Client: My target is a bacterial DUF433 domain-containing protein, possibly just one domain of it: MKVRKRTELGQYIVADPDICHGQLTFKGTRIMVKSVLYYVAKDKDWDWIAQEYDGSVKREAIAEAVALANDALLEKMGEQRRAA

My starting binder is an antibody Fv: VH: DVQLQESGPSLVKPSQTLSLTCSVTGDSITKYFWSWIRKFPGNRLEYMGFVSYNGSTNYNPSLKSRISITRDTSKNQYYLDLNSVTTEDTATYYCANLQRSYWGQGTLVTVSA VL: DIVLTQSPATLSVTPGNSVSLSCRASQSILDRLHWYQQKSHESPRLLIKYASTLMSGIPSRFSGSGSGTDFTLSINSVETEDFGMYFCQQRLDDPYTFGGGTKLEIK

Structure prediction before any mutation:
């Protein structure tokens, strides 16, 4: 995803063209949302995930990432239905 | 400066319980995840388990129901109990915070009649 | 359990030469592979996390690469202080597992 300017997707998550090539990251960090979602999928304790990043990713930020992933899945399904 | 130090007996008889203490200074064990790892003769490392900030535990299934990891937050210590030991449990035992790479210096426990 | 297979078991090298150590996982662990060094009578020391991220204070002659199932630790111009055991580790799947180790020794 190429973004030309900083785009906030919520309270904790941003796409900033100057950070990780515009990938989704947690605000104030270089921690990519996808890296955290891998641990969520492995059923890691969310405080364990926070410790992996020295507390820079709070539980509320993880919850926002999961909610955004759900929203993206629902939007993708709507696009597929319309195309069919 | 977080420091971890193992303590306990260096010799345990077969069928007894191996009991070790990890003393933690410089931070509270009510934070993070606190593990036990052992190194066998021949340099094989084995993750044994952890106790977490809230007292929940995670154990290597290979140790089945022989292992117990507990803590005393008032002493800032956590413990390893390994029941029904055999000579195959002879190893150097480490306490560690794996995510922060804090390790104790290790203590050799020999299981021998 | 995810099995991590390290090779070779022993690697003899003359100081000044470069070496590569292999770690192979029994299933994909993405980039979730960590490398430790353990010298005689010392605790393990984390060298590299997440396949390629060099830890603070670790000499730049160490580097890591790989993803999925195949990972490599490289040491350019081995120094006498580098001799010892090297272990890979994963903490993605429970239980956490270590590789069997590679002994780096003077030739």
């Amino acid at each position: 995803m190429k973004v030309r300017k900083r785009t906030e997707l919520g309270q904790y998550i941003v796409a900033d063209p100057d950070i990780c090539h515009g990938q989704l990251t947690f605000k104030g960090t270089r921690i990519m949302v996808k890296s955290v979602l891998y641990y969520v999928a492995k059923d890691k304790d969310w405080d364990w995930i926070a410790q992996e990043y020295d507390g820079s990713v709070k539980r509320e930020a993880i919850a926002e990432a999961v909610a955004l992933a759900n929203d993206a899945l629902l939007e993708k399904m709507g696009e597929q239905r319309r195309a069919a | 400066d977080v420091q971890l130090q193992e303590s306990g007996p260096s010799l345990v008889k077969p069928s007894q319980t191996l009991s070790l203490t990890c003393s933690v200074t410089g931070d509270s064990i009510t934070k993070y995840f606190w593990s036990w790892i052992r190194k066998f003769p021949g340099n094989r490392l084995e993750y044994m388990g952890f106790v977490s900030y809230n007292g929940s535990t995670n154990y290597n299934p290979s140790l089945k129901s022989r292992i117990s990891i507990t803590r005393d937050t008032s002493k800032n210590q956590y413990y390893l109990d390994l029941n029904s030991v055999t000579t195959e449990d002879t190893a150097t035992y480490y306490c560690a915070n794996l995510q922060r790479s804090y390790w104790g210096q290790g203590t050799l426990v020999t299981v021998s009649a | 359990d995810i099995v991590l297979t390290q090779s070779p078991a022993t690697l003899s090298v003359t100081p000044g030469n470069s070496v590569s150590l292999s770690c192979r996982a029994s299933q994909s662990i993405l980039d979730r592979l960590h490398w430790y060094q353990q010298k005689s009578h010392e605790s393990p020391r984390l060298l590299i996390k997440y396949a390629s991220t060099l830890m603070s204070g670790i000499p730049s002659r160490f580097s890591g690469s790989g993803s999925g199932t195949d990972f490599t630790l490289s040491i350019n111009s081995v120094e006498t202080e580098d001799f010892g055991m090297y272990f890979c580790q994963q903490r993605l799947d429970d239980p956490y597992t270590f590789g069997g180790g590679t002994k780096l020794e003077i030739k």

Where is the site?

Consultant: On a mostly helical patch from target Lys34 to Asp54, mixing aromatic and charged residues. Numbering is sequential along each chain. All structures and binding effects here come from prediction, not laboratory measurement.

Client: So if I introduce phenylalanine in place of heavy-chain Tyr53, with light-chain valine for Leu30, phenylalanine for Arg91 and asparagine for Asp94, does binding go down?

Consultant: Yes, predicted binding drops sharply, and no reliable pose emerges. The variant gives up Tyr53's hydrogen bond to target Asp47 and the salt bridges from Arg91 to target Glu52 and Asp94 to target Lys44. Any could matter.

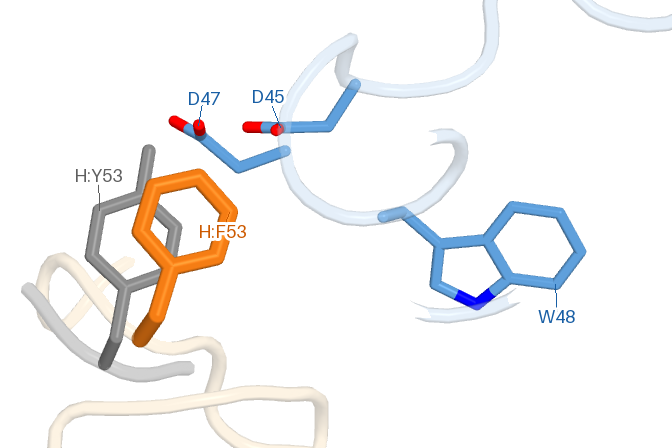
Heavy-chain phenylalanine for Tyr53, overlaid on the earlier pose near target Asp45, Asp47 and Trp48, with old side chains gray, new orange and target residues blue. In every panel, a dashed line is a polar contact in that particular model; the discussion ignores those that don't recur across predictions.

Client: Assess whether heavy-chain leucine in place of Phe33, with arginine for Gln99, is likely to gain or lose affinity.

Consultant: Likely to lose a lot; the model cannot place it confidently. Phe33 lies against target Asp45, Asp47 and Trp48, while Gln99 hydrogen-bonds to Glu52 and Trp48's backbone. Either substitution could disturb that fit.

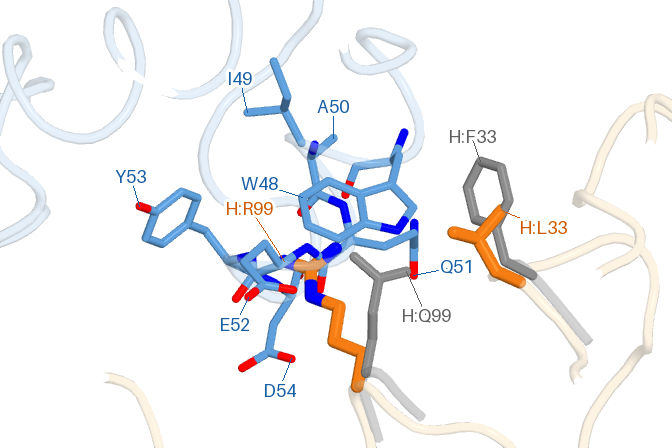
Heavy-chain arginine for Gln99 and leucine for Phe33, overlaid on the earlier pose near target Trp48, Gln51 and Glu52.

Client: What does isoleucine in place of heavy-chain Gln99, with histidine for light-chain Tyr50, do to affinity?

Consultant: Lowers it greatly in the prediction, leaving the pose uncertain. Both original residues hydrogen-bond to target Glu52, which isoleucine's side chain cannot do, though histidine may share the blame.

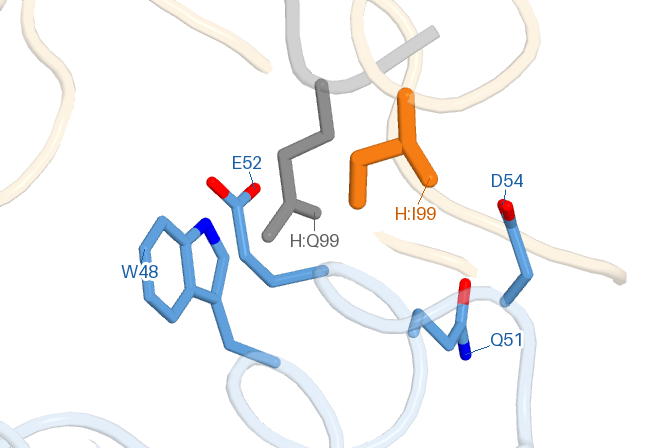
Heavy-chain isoleucine for Gln99, near target Trp48, Gln51 and Glu52.

Client: Would arginine in place of light-chain Tyr50 be a step backward?

Consultant: No, a predicted step forward, making this the current lead. Tyrosine hydrogen-bonds to target Tyr39 and Glu52. Arginine instead bonds to Glu52's backbone, rests against Tyr53 and forms a salt bridge with Asp54, plausibly suiting this acidic edge.

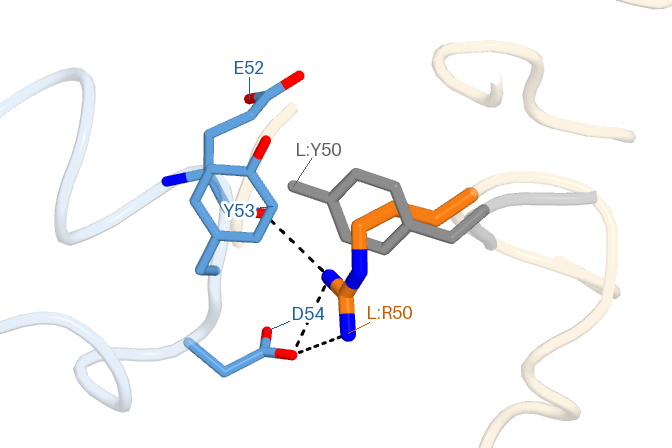
Light-chain arginine for Tyr50, with the old binder overlaid on the new pose, near target Glu52, Tyr53 and Asp54.

Client: Is tyrosine in place of heavy-chain Phe33 likely to make the binder stickier?

Consultant: No, likely less sticky. Tyrosine adds hydrogen bonds to target Asp45 and Trp48's backbone, but heavy-chain Tyr53 loses its hold on Asp45. The new hydroxyl may simply displace an existing partner.

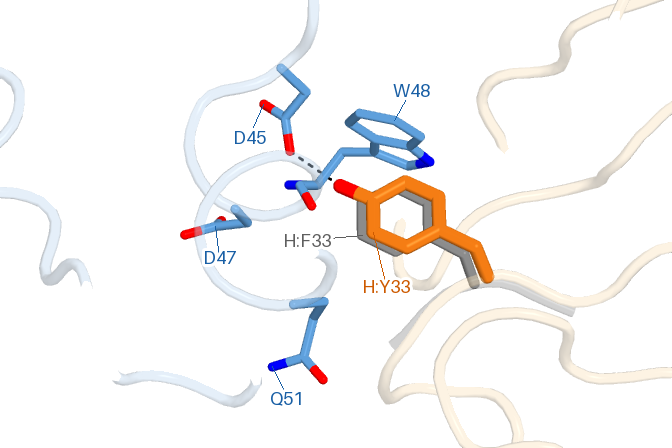
Heavy-chain tyrosine for Phe33, near target Asp45, Asp47 and Trp48.

Client: Tell me plainly whether phenylalanine in place of both light-chain Leu30 and Arg50 helps or harms binding.

Consultant: Helps, by prediction, and this becomes the current lead. Position 30 moves from target Ser35 to Tyr38, while Phe50 gives up the Asp54 salt bridge and lies against Glu52 and Tyr53. Aromatic packing may compensate, though neither substitution can take sole credit.

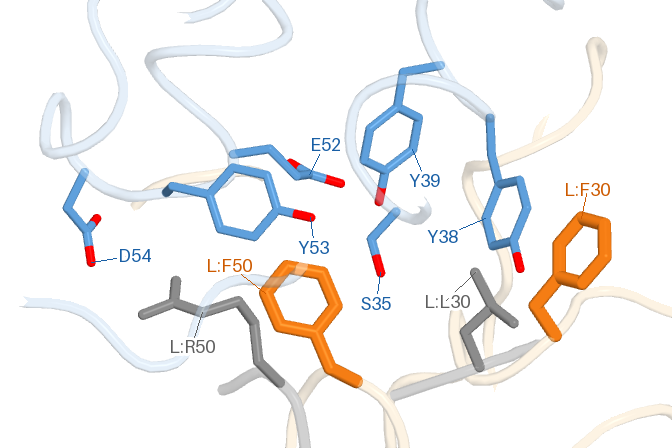
Light-chain phenylalanines for Arg50 and Leu30, near target Ser35, Tyr38, Glu52 and Tyr53.

Client: If I introduce light-chain glutamate in place of Arg32 and asparagine for Arg91, does binding go down?

Consultant: Yes, it drops in the model. Glu32 keeps the hydrogen bonds to target Tyr39 and Tyr53 but brings negative charge near Glu52, while Asn91 reduces the Glu52 salt bridge to a hydrogen bond. Both plausibly suit that acid poorly.

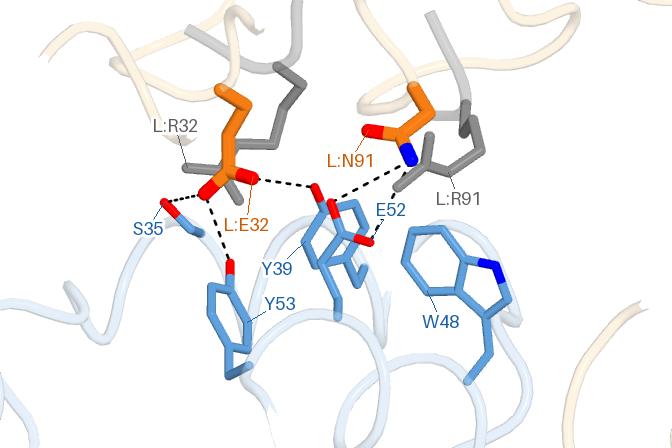
Light-chain glutamate for Arg32 and asparagine for Arg91, near target Tyr39, Trp48, Glu52 and Tyr53.

Client: Assess heavy-chain asparagine in place of Tyr32, tryptophan for Phe33, histidine for Gln99 and isoleucine for Arg100: gain or loss?

Consultant: Likely a large loss, without a trustworthy pose. Tyr32, Gln99 and Arg100 all touch target Gln51, and Phe33 meets Trp48. With that whole cluster altered, no single cause stands out.

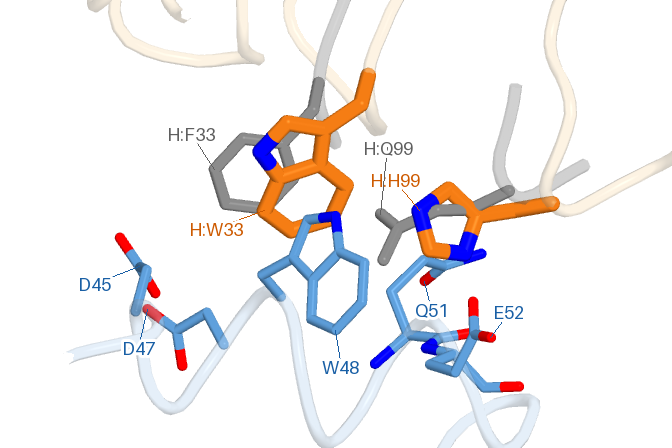
Heavy-chain histidine for Gln99 and tryptophan for Phe33, near target Asp47, Trp48, Gln51 and Glu52.

Client: What does arginine in place of heavy-chain Tyr32 do to affinity?

Consultant: Lowers predicted affinity. The ring rests on target Gln51, whereas arginine only grazes it, suggesting that a flat surface fits better than a flexible charged chain.

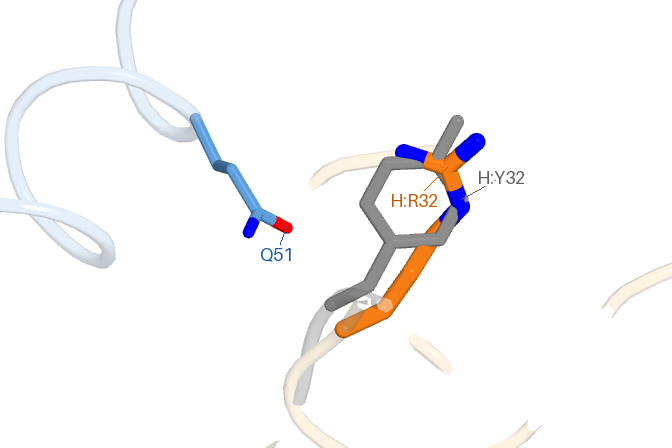
Heavy-chain arginine for Tyr32, beside target Gln51.

Client: Would serine in place of heavy-chain Lys31 be a step backward?

Consultant: Yes, modelled binding worsens. Neither residue touches the target consistently, so the contacts leave this unexplained.

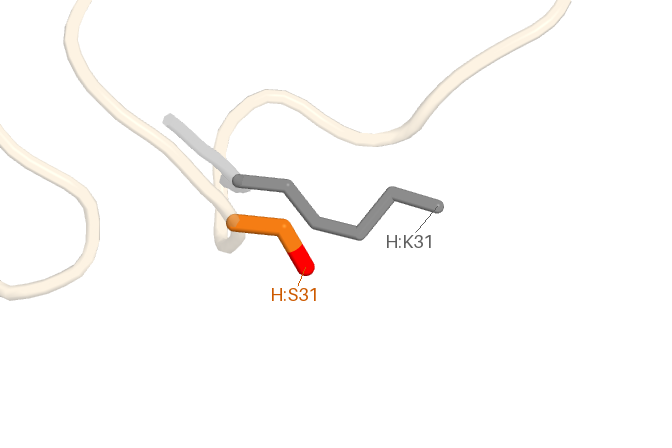
Heavy-chain serine for Lys31, with no target residue close enough to draw.

Client: Is methionine in place of light-chain Arg32 likely to make it stickier?

Consultant: No, likely about unchanged, so the current lead stays. Methionine trades hydrogen bonds to target Tyr39 and Tyr53 for packing against Ser35, still touching Tyr39. Positive charge seems dispensable here.

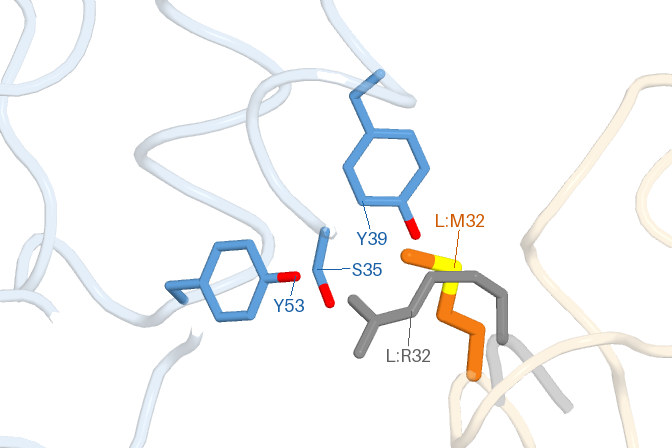
Light-chain methionine for Arg32, near target Ser35, Tyr39 and Tyr53.

Client: Tell me plainly whether glycine in place of heavy-chain Tyr32, with light-chain glutamate for Asp31, tyrosine for Phe50 and glutamate for Asp93, helps or harms.

Consultant: Harms predicted binding badly, and the pose shifts. Glu31 and Tyr50 reach target Ile31, Glu93 meets Tyr38 instead of Lys42, and glycine offers Gln51 only a backbone bond. Heavy-chain Phe33 leaves target Asp45 and Asp47, perhaps costing more than the new contacts repay.

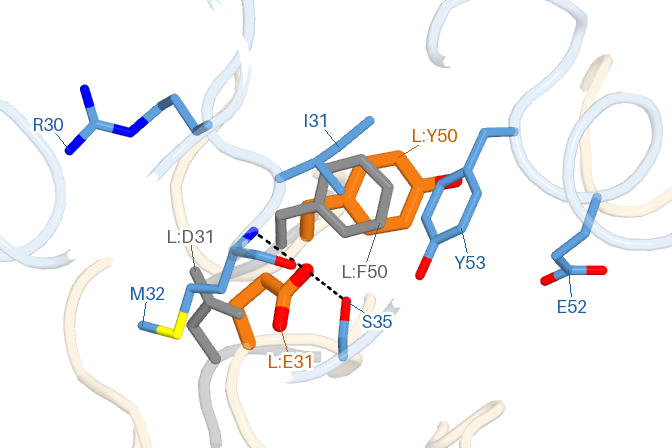
Light-chain glutamate for Asp31 and tyrosine for Phe50, with the old binder overlaid on the new pose, near target Ile31, Met32, Ser35 and Tyr53.

Client: If I introduce heavy-chain phenylalanine in place of Tyr32 and serine for Phe33, with light-chain tyrosine for Phe30 and phenylalanine for Leu92, does binding go down?

Consultant: Yes, steeply in the prediction, with no dependable pose. Serine removes the ring against target Trp48, and Phe92 adds bulk where leucine meets target Tyr39 and Lys42. Both are suspects, neither isolated.

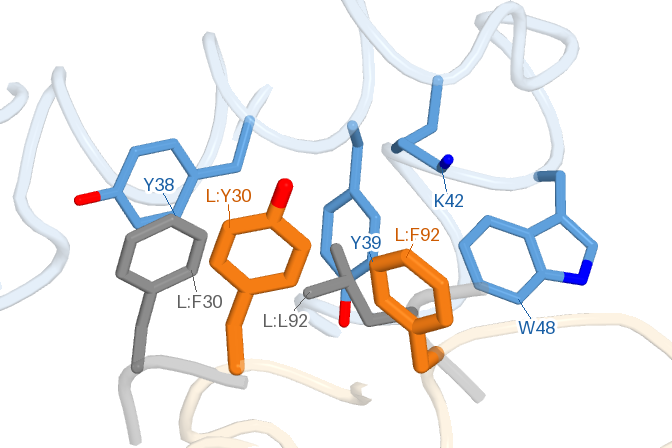
Light-chain phenylalanine for Leu92 and tyrosine for Phe30, near target Tyr38, Tyr39 and Lys42.

Client: Assess light-chain tyrosine in place of Phe30, methionine for Arg32, histidine for Leu92 and glutamate for Tyr96: gain or loss?

Consultant: Likely a gain, giving a new current lead. Tyr30 and Met32 both press on target Ser35 and Tyr38, and His92 leaves Tyr39 and Lys42 to pack against and hydrogen-bond with Tyr38. Glu96 gives up tyrosine's contact with target Trp48. Enclosing Tyr38 may explain the gain, but the substitutions count as a group.

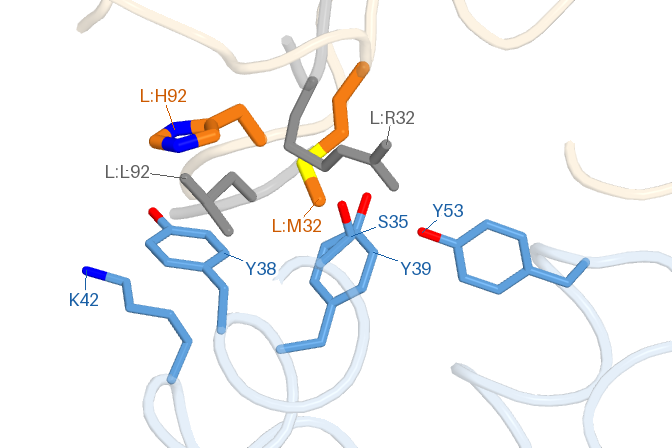
Light-chain methionine for Arg32 and histidine for Leu92, near target Ser35, Tyr38 and Tyr39.

Client: What does glutamate in place of light-chain Asp93 do to affinity?

Consultant: Nothing meaningful; predicted affinity holds steady, and aspartate stays. Glutamate keeps the hydrogen bond to target Tyr38 and adds a salt bridge to Lys42, perhaps too exposed to water to contribute much.

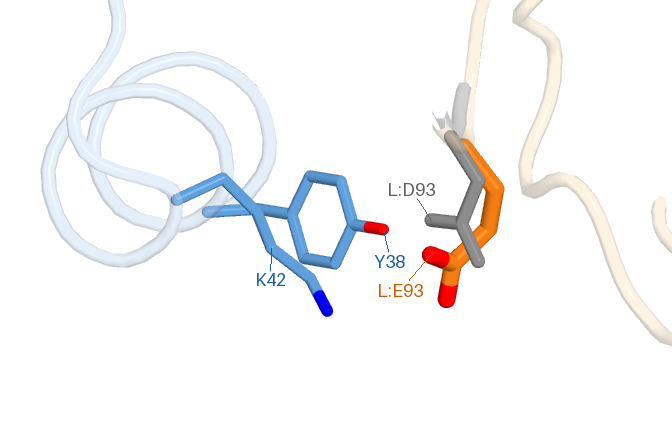
Light-chain glutamate for Asp93, near target Tyr38 and Lys42.

Client: Which design is best overall?

Consultant: The one with light-chain Tyr30, Met32, Phe50, His92 and Glu96 and an unchanged heavy chain. It is predicted to bind far better than the start, with a confidently modelled interface: VH: DVQLQESGPSLVKPSQTLSLTCSVTGDSITKYFWSWIRKFPGNRLEYMGFVSYNGSTNYNPSLKSRISITRDTSKNQYYLDLNSVTTEDTATYYCANLQRSYWGQGTLVTVSA VL: DIVLTQSPATLSVTPGNSVSLSCRASQSIYDMLHWYQQKSHESPRLLIKFASTLMSGIPSRFSGSGSGTDFTLSINSVETEDFGMYFCQQRHDDPETFGGGTKLEIK

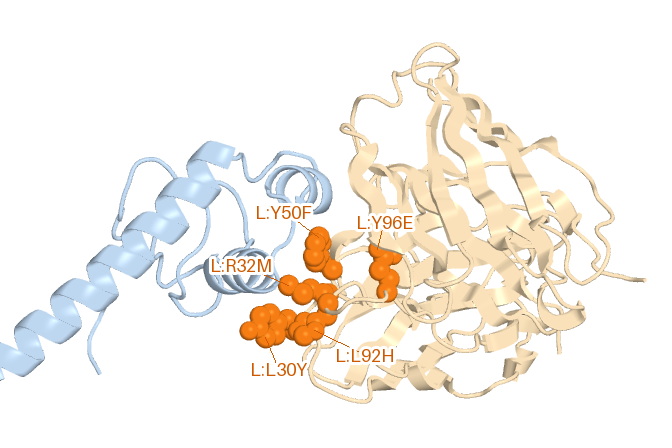
The final complex, target pale blue and binder pale orange, with side chains differing from the start as orange spheres.

Client: What does this target want from a binder?

Consultant: The predictions favor heavy-chain rings: Tyr32 on target Gln51, Phe33 on Trp48, and Tyr53 hydrogen-bonding to Asp45 and Asp47. They also favor keeping heavy-chain Gln99 and light-chain Arg91 at target Glu52, and light-chain Asp94 at target Lys44, although these and heavy-chain Tyr53 change only alongside other substitutions.

The room for improvement lies in the light chain: aromatic Tyr30, nonpolar Met32 and hydrogen-bonding His92 around target Tyr38, and Phe50 against target Glu52 and Tyr53. Avoid negative charge near target Glu52, a hydroxyl on heavy-chain Phe33, and replacing heavy-chain Lys31 or Tyr32. An extra hydrogen bond or salt bridge does not by itself ensure better predicted binding.